Side-chain changes in a minibinder against Crl

The target was the sigma factor-binding protein Crl from Vibrio.

Target sequence: MMTDASAPTHYRLMTSLKAIGPYLREGECQAGKYWFDCLSVCVDDKKSPELREFWGWWLQLEKVEDNFIANYTLGQYDEKGDWLDVTMSAKAKAEVERTLEEFHQKLVNVLSGNYSYSVSLHKNSVGTV

Starting binder sequence: MSERERLIARIEKLLDELGDWDYRSKYYQVLVKGKGKSEEELVEMLKEALKVVEKALAKKRAQ

The two are predicted to dock like this:
């Protein structure tokens, strides 16, 4: 009987995902469900640091058999530390999308390169280029 | 200018010179984690963030 050598434990997968960069939200993750976020652009860097807000993205990544379904959302991280699903300016969106595309490339390289998983976008996800 | 403000200005200047998005995003996380912390705790977090960026720049310049 052939074993599935490409089926990592939750811990091993967390280690690989953590190595991509400072984006994994380890405390929110559980087996088969992984969370990332990125603070990409400061909304107004003239505000006091404690009042600053950020445009960025967050990712819900769900493992389904040998595939990962990625659902990206663009948003604003407000001064209270909560993600808001708001429309951002075209300039901010371009920078946020750039950081998302860079991360997504690394994510696919890790999952496909290390474990031979496929990655697909959830129907509700913001698209990648 | 407070010590917090000096640290932030220094970190942001070095991040501009470094040009590495992973480090900028990590710094933004320090600002978020610092919300609700005492001034002393935030200053210590910023000192550590500064060391990280300084080390990254030193490494880049050695190449």
């Amino acid at each position: 009987m052939m074993t599935d050598a490409s089926a990592p434990t939750h811990y091993r997968l967390m280690t690989s995902l953590k190595a991509i960069g400072p984006y994994l939200r380890e405390g929110e993750c559980q087996a088969g469900k992984y969370w990332f976020d990125c603070l990409s652009v400061c909304v107004d860097d003239k505000k006091s640091p404690e009042l600053r807000e950020f445009w960025g993205w967050w990712l819900q990544l769900e493992k389904v058999e040998d595939n990962f379904i990625a659902n990206y959302t663009l948003g604003q991280y407000d001064e209270k530390g909560d993600w808001l699903d708001v429309t951002m300016s075209a300039k901010a969106k371009a920078e946020v999308e750039r950081t998302l595309e860079e991360f997504h490339q690394k994510l696919v390289n890790v999952l496909s390169g290390n474990y031979s998983y496929s990655v697909s976008l959830h129907k509700n996800s913001v698209g990648t280029v | 200018m407070s010590e917090r403000e000096r640290l932030i200005a220094r970190i942001e200047k070095l991040l501009d010179e470094l040009g590495d998005w992973d480090y900028r995003s990590k710094y933004y996380q320090v600002l978020v984690k610092g919300k609700g912390k005492s001034e002393e705790e935030l200053v210590e977090m910023l000192k550590e963030a500064l060391k990280v960026v300084e080390k990254a720049l030193a490494k880049k310049r050695a190449q």

All structures and effects on binding described here were predicted by computer, and none was measured in an experiment.

The first variant put methionine in place of the binder's Ile8, which touched target Pro49 from helix 1, and glutamine in place of Tyr28, which rested on target Leu39 and Phe54 from helix 2. It ranked worse than the starting design, the initial reference. No reliable binding position emerged, possibly because polar glutamine covers hydrophobic surface poorly.

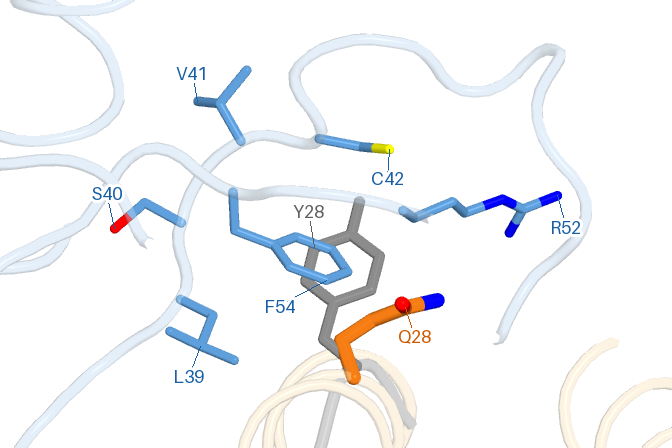
Glutamine in place of Tyr28 near target Leu39 and Phe54, with the old side chain gray, the new one orange and target residues blue. These views use one predicted model apiece and draw its polar contacts as dashes; the discussion ignores those that don't recur across predictions.

Leucine was tried in place of both Lys26, which touched target Pro22, and Tyr28. Computed binding went down. The complex was too uncertain to show which leucine was responsible.

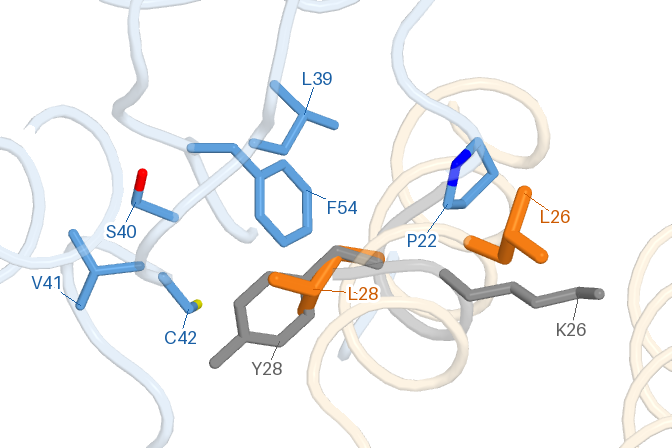
Leucines in place of Lys26 and Tyr28, near target Pro22, Leu39 and Phe54.

Tryptophan in place of Ser25, which grazed target Tyr23, Cys38 and Leu39, accompanied phenylalanine in place of Tyr28. The pair was expected to reduce affinity. The binder could not be placed reliably, leaving both added bulk and the lost tyrosine hydroxyl as possible causes.

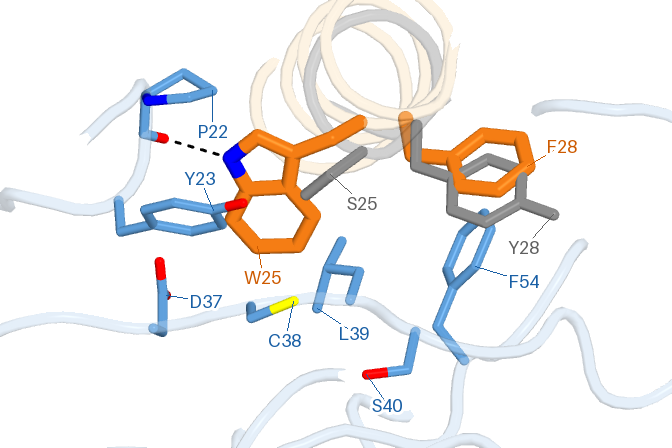
Tryptophan in place of Ser25 and phenylalanine in place of Tyr28, near target Tyr23, Leu39 and Phe54.

Next came glutamate in place of Ile8, tyrosine in place of Asp22 and histidine in place of Lys35. Asp22 had hydrogen-bonded to target Tyr23 and paired with Lys106, while Lys35, in a loop, bonded to the target backbone at Arg52, Asp78 and Glu79. The variant ranked worse. Its contacts were unresolved, though losing these polar links may have contributed.

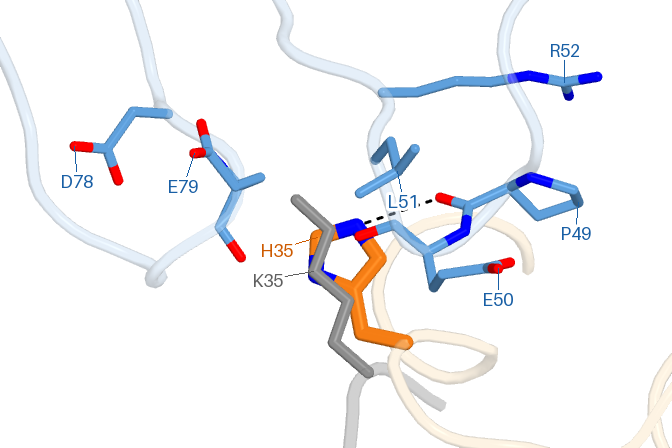
Histidine in place of Lys35, near target Arg52, Asp78 and Glu79.

Histidine in place of Arg4 and tyrosine in place of Glu12 changed the helix 1 residues that formed salt bridges with target Glu50 and Arg52, respectively. Computed binding fell. No dependable arrangement was found, perhaps because those complementary charges had helped orient the helix.

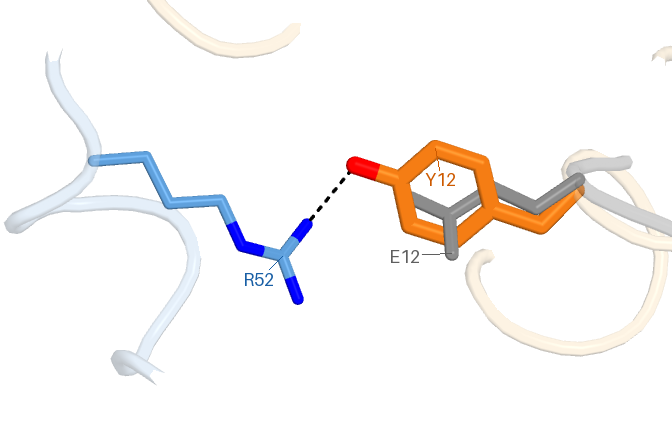
Tyrosine in place of Glu12, near target Arg52.

Glycine in place of Lys26 was combined with arginine in place of Gln29. The lysine had touched target Pro22, and the glutamine had bonded to that proline's backbone and touched target Leu39. This variant ranked far better and became the reference. Gly26 scarcely reached the proline, while Arg29 kept the leucine contact and formed a salt bridge with target Asp37, despite the like charge of target Arg25 nearby. Either the new charge pair or removal of the lysine could have helped.

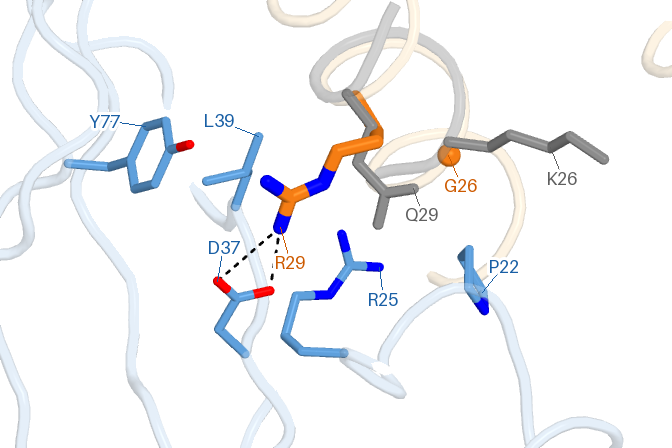
Arginine in place of Gln29 and glycine in place of Lys26, near target Pro22, Arg25 and Asp37.

Glutamine in place of Arg4 and leucine in place of Arg29 then altered the partners of target Glu50 and Asp37. Computed binding dropped sharply. Leu29 lay against target Leu39 and Tyr77, and Gln4 hardly met Glu50, so the added hydrophobic contact apparently did not make up for the lost polar interactions.

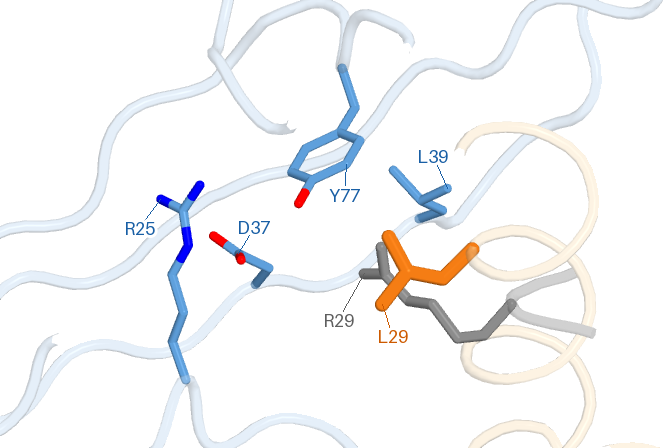
Leucine in place of Arg29, near target Asp37, Leu39 and Tyr77.

Another variant carried lysine in place of Arg4, aspartate in place of Trp21, which leaned on target Thr99, and methionine in place of Gly34, which had no lasting contact. It was expected to enhance affinity and became the reference. Lys4 only brushed target Glu50, but Met34 covered target Pro49 and Glu50. Asp21 paired with target Arg98, although near the acidic Glu95 and Glu102. New contacts at either end of helix 2 may have outweighed the lost salt bridge.

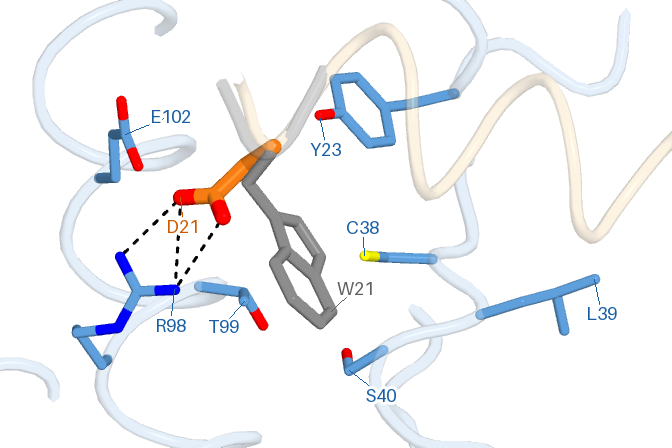
Aspartate in place of Trp21, near target Arg98, Thr99 and Glu102.

Serine in place of Asp21 and tyrosine in place of Arg29 exchanged the residues paired with target Arg98 and Asp37. The ranking hardly moved, and the reference stayed. Ser21 hydrogen-bonded to target Arg98 and Glu102, while Tyr29 bonded to target Asp37 and touched Arg25 and Leu39. Neutral groups plausibly gave up attraction and repulsion together.

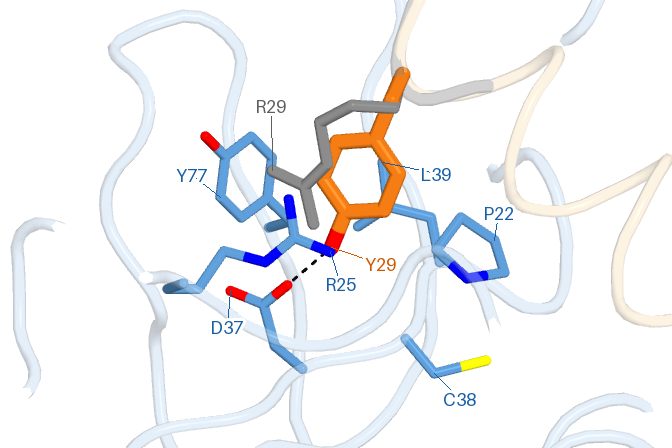
Tyrosine in place of Arg29, near target Arg25, Asp37 and Leu39.

Phenylalanine was put in place of both Val32, which sat against target Phe54 and Tyr77, and Lys35, which by now only skimmed target Glu50, Leu51 and Glu79. Computed binding went down steeply. Neither ring held a lasting contact and the binder shifted, suggesting that one or both were too bulky to fit.

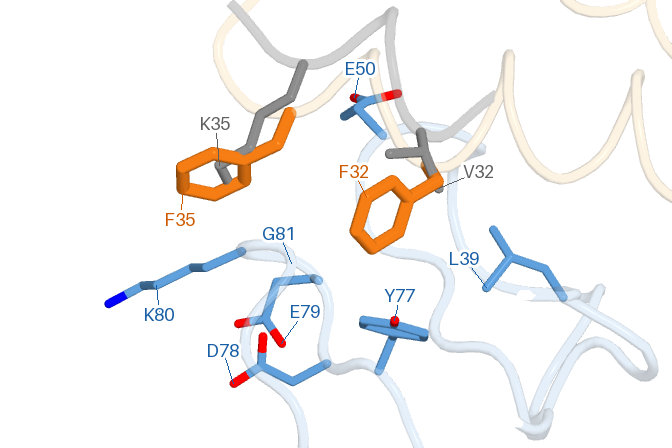
Phenylalanines in place of Val32 and Lys35, near target Leu39, Tyr77 and Glu79.

Tyrosine in place of Arg29 returned with alanine in place of Gly26 and aspartate in place of Tyr28, whose ring spanned target Leu39, Ser40, Val41 and Phe54. The combination ranked far worse. Ala26 met target Pro22, Tyr29 rested only on target Arg25, and Asp28 reached just Leu39 and Phe54. A charge against that hydrophobic patch was a likely cost, though it was not tested alone.

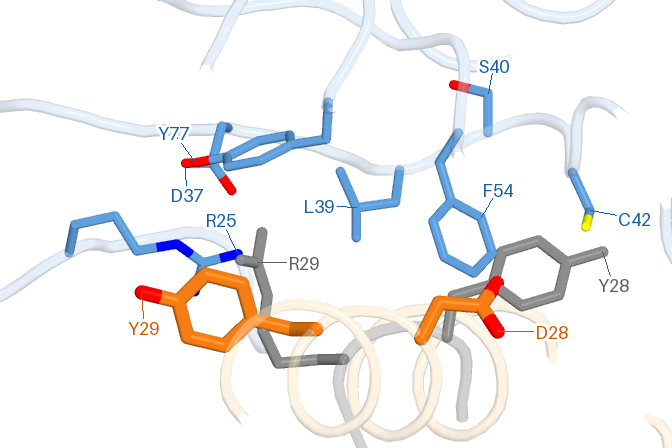
Aspartate in place of Tyr28 and tyrosine in place of Arg29, near target Arg25, Leu39 and Phe54.

Serine in place of Asp21 was next paired with glutamine in place of Arg29, again changing the partners of target Arg98 and Asp37. Computed binding held about level, and neither mutation was kept. Ser21 bonded as before, and Gln29 hydrogen-bonded to target Asp37 while touching Leu39. Position 29 thus seemed not to need a charge.

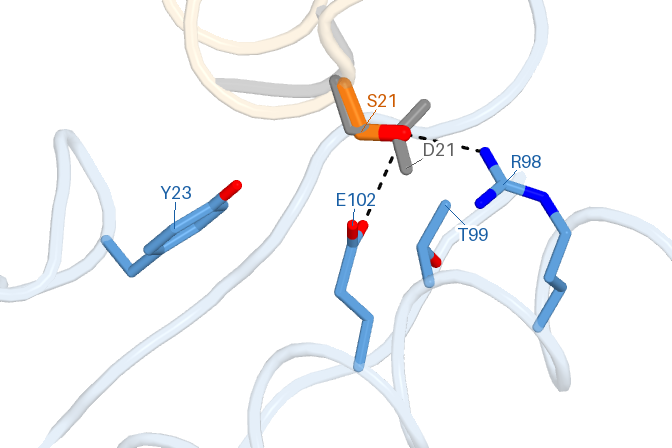
Serine in place of Asp21, near target Arg98 and Glu102.

Valine in place of Ile8, the neighbor of target Pro49, was then tried with serine in place of Asp21. The variant ranked better and became the reference. Val8 kept the proline contact, Ser21 bonded to target Arg98 and Glu102, and binder Lys4 formed a salt bridge with target Glu50. Serine may have eased repulsion, or the smaller valine may have let helix 1 settle closer.

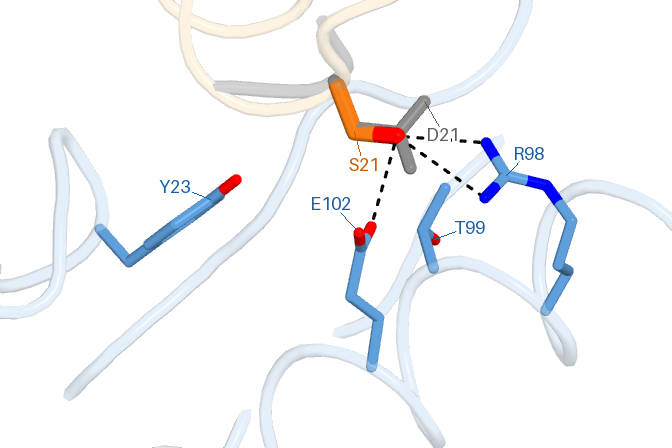
Serine in place of Asp21, beside target Arg98, Thr99 and Glu102.

Histidine in place of Ser21, the partner of target Arg98 and Glu102, came with tyrosine in place of Ser25, which touched target Tyr23. Expected affinity was about the same, so the reference stood. His21 bonded to the backbone of target Leu39, and Tyr25 spread widely and bonded to target Asp37. Binder Arg29 lost its hold on Asp37 and Leu39, which may have cancelled these gains.

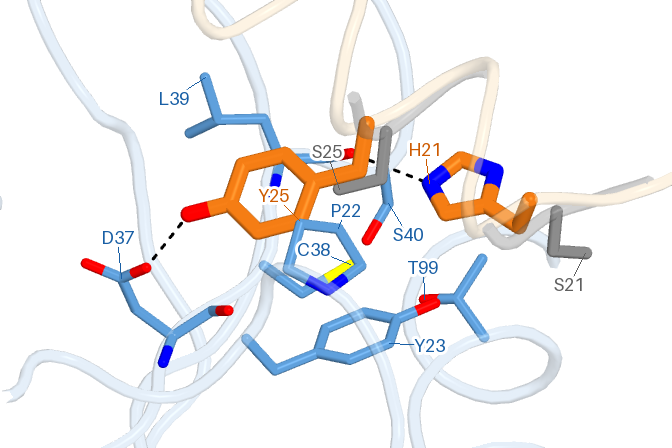
Histidine in place of Ser21 and tyrosine in place of Ser25, near target Tyr23, Asp37 and Leu39.

Glutamine in place of Glu12, methionine in place of Ser25 and leucine in place of Tyr28 changed residues facing target Arg52, Tyr23 and the Leu39 patch, respectively. The variant ranked far worse. Met25 made broader contact than serine, but Gln12 let go of target Arg52 and Leu28 missed target Ser40 and Val41. Those losses probably dominated.

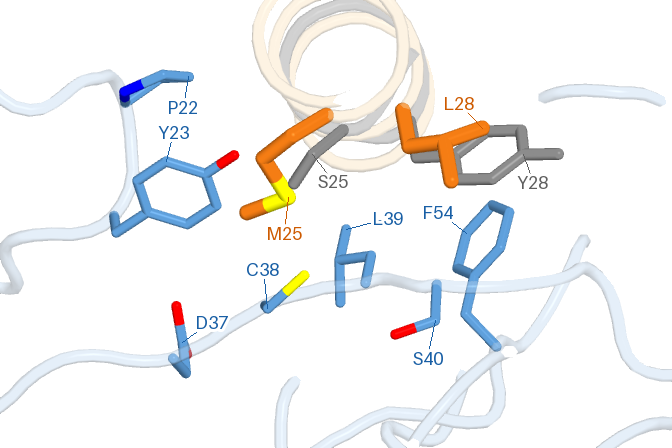
Methionine in place of Ser25 and leucine in place of Tyr28, near target Tyr23, Leu39 and Phe54.

Methionine in place of Lys4, which touched target Pro49 and paired with Glu50, joined tryptophan in place of Ser25 and methionine in place of Tyr28. Together they were expected to reduce affinity greatly. No trustworthy complex was obtained, so contacts could not explain the drop.

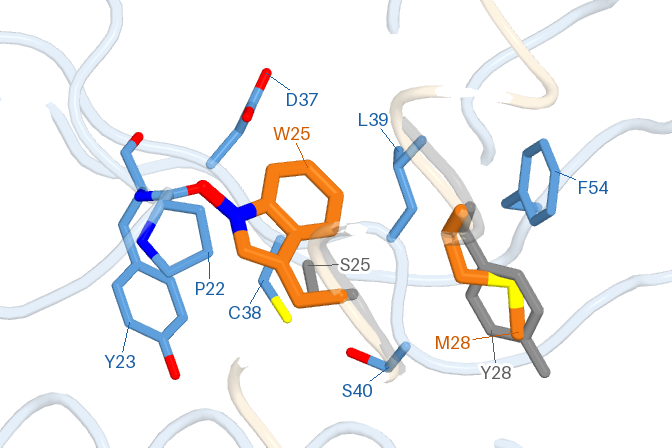
Tryptophan in place of Ser25 and methionine in place of Tyr28, near target Tyr23, Leu39 and Phe54.

Asparagine in place of Asp22 and glutamine in place of Lys35 neutralized the residues paired with target Lys106 and Glu79. Computed binding changed little, and the reference was retained. Asn22 hydrogen-bonded to target Tyr23, Lys106 and the Ile20 backbone, while Gln35 kept the bond to the backbone of target Glu79. Hydrogen bonds apparently sufficed.

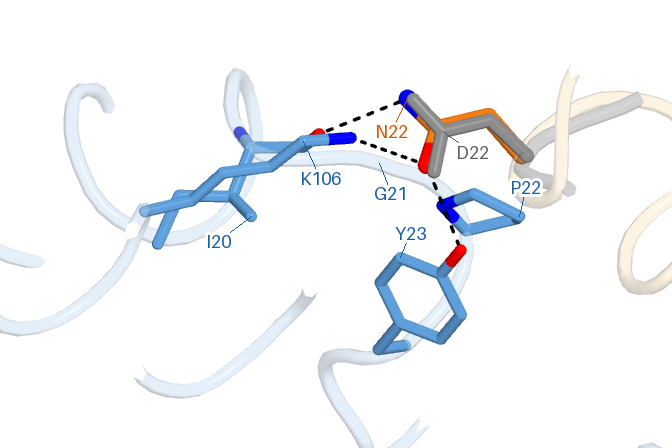
Asparagine in place of Asp22, near target Ile20, Tyr23 and Lys106.

Glutamine in place of Ser21 accompanied leucine in place of Val32, which lay on target Leu39, Phe54 and Tyr77. This pair ranked worse. Leu32 met the same residues, while Gln21 bonded to target Arg98 and touched Thr99 but missed Glu102. The lost bond or crowding by the longer side chains could have been responsible.

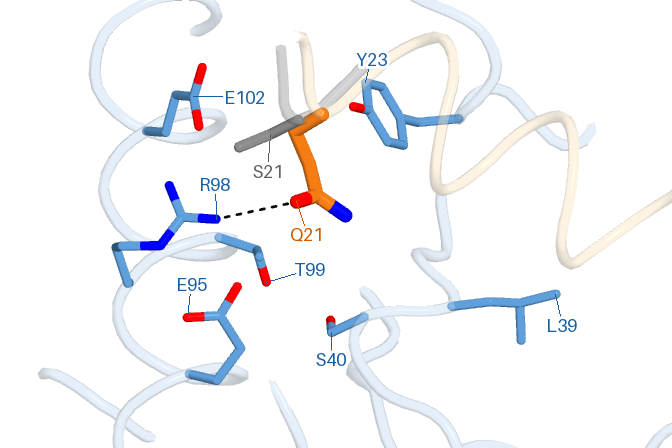
Glutamine in place of Ser21, near target Arg98, Thr99 and Glu102.

Arginine in place of Lys4 and alanine in place of Arg29 changed the residues bridging to target Glu50 and Asp37. Computed binding went down. Arg4 preserved the lysine's contacts, whereas Ala29 lost target Asp37 and scarcely reached Leu39, making alanine the likelier cause.

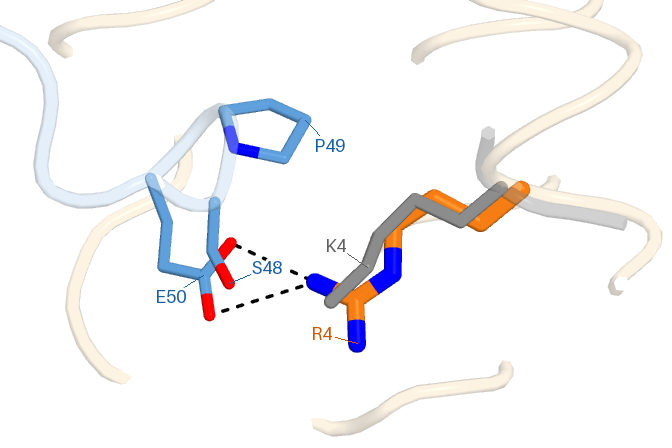
Arginine in place of Lys4, near target Pro49 and Glu50.

The best design carried Lys4, Val8, Ser21, Gly26, Arg29 and Met34. It ranked far better than the start, and its interface was predicted with confidence.

Final binder sequence: MSEKERLVARIEKLLDELGDSDYRSGYYRVLVKMKGKSEEELVEMLKEALKVVEKALAKKRAQ

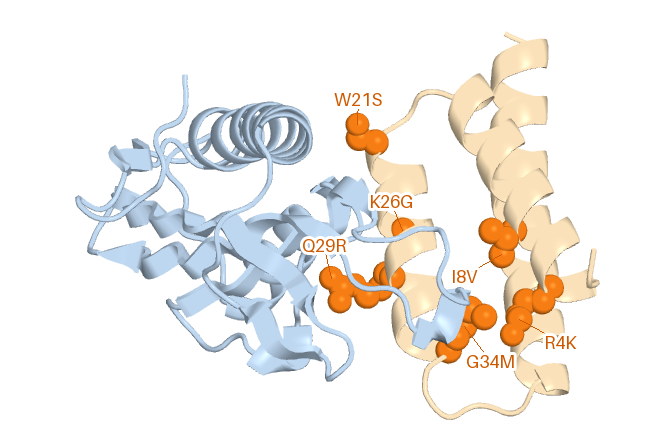
The final complex, with the target pale blue, the binder pale orange and side chains that differ from the start as orange spheres.

The predictions favored a binder whose helix 2 laid Tyr28 and a compact Val32 over target Leu39 and Phe54, with polar side chains around them. Position 29 did best with a group able to bond to target Asp37, and a small serine at 21 suited the mixed charges of target Arg98 and Glu102. Positions 22 and 35 accepted charged or neutral hydrogen-bonding groups. On helix 1, a basic residue at 4 and an acidic one at 12 complemented target Glu50 and Arg52. Binder Val8 and Met34 on target Pro49, and Gly26 beside target Pro22, belonged to improved variants, though none was tested alone. The predictions argued against replacing Tyr28, enlarging Val32, putting leucine or alanine at 29, or giving up Glu12, since every variant containing such a mutation ranked worse.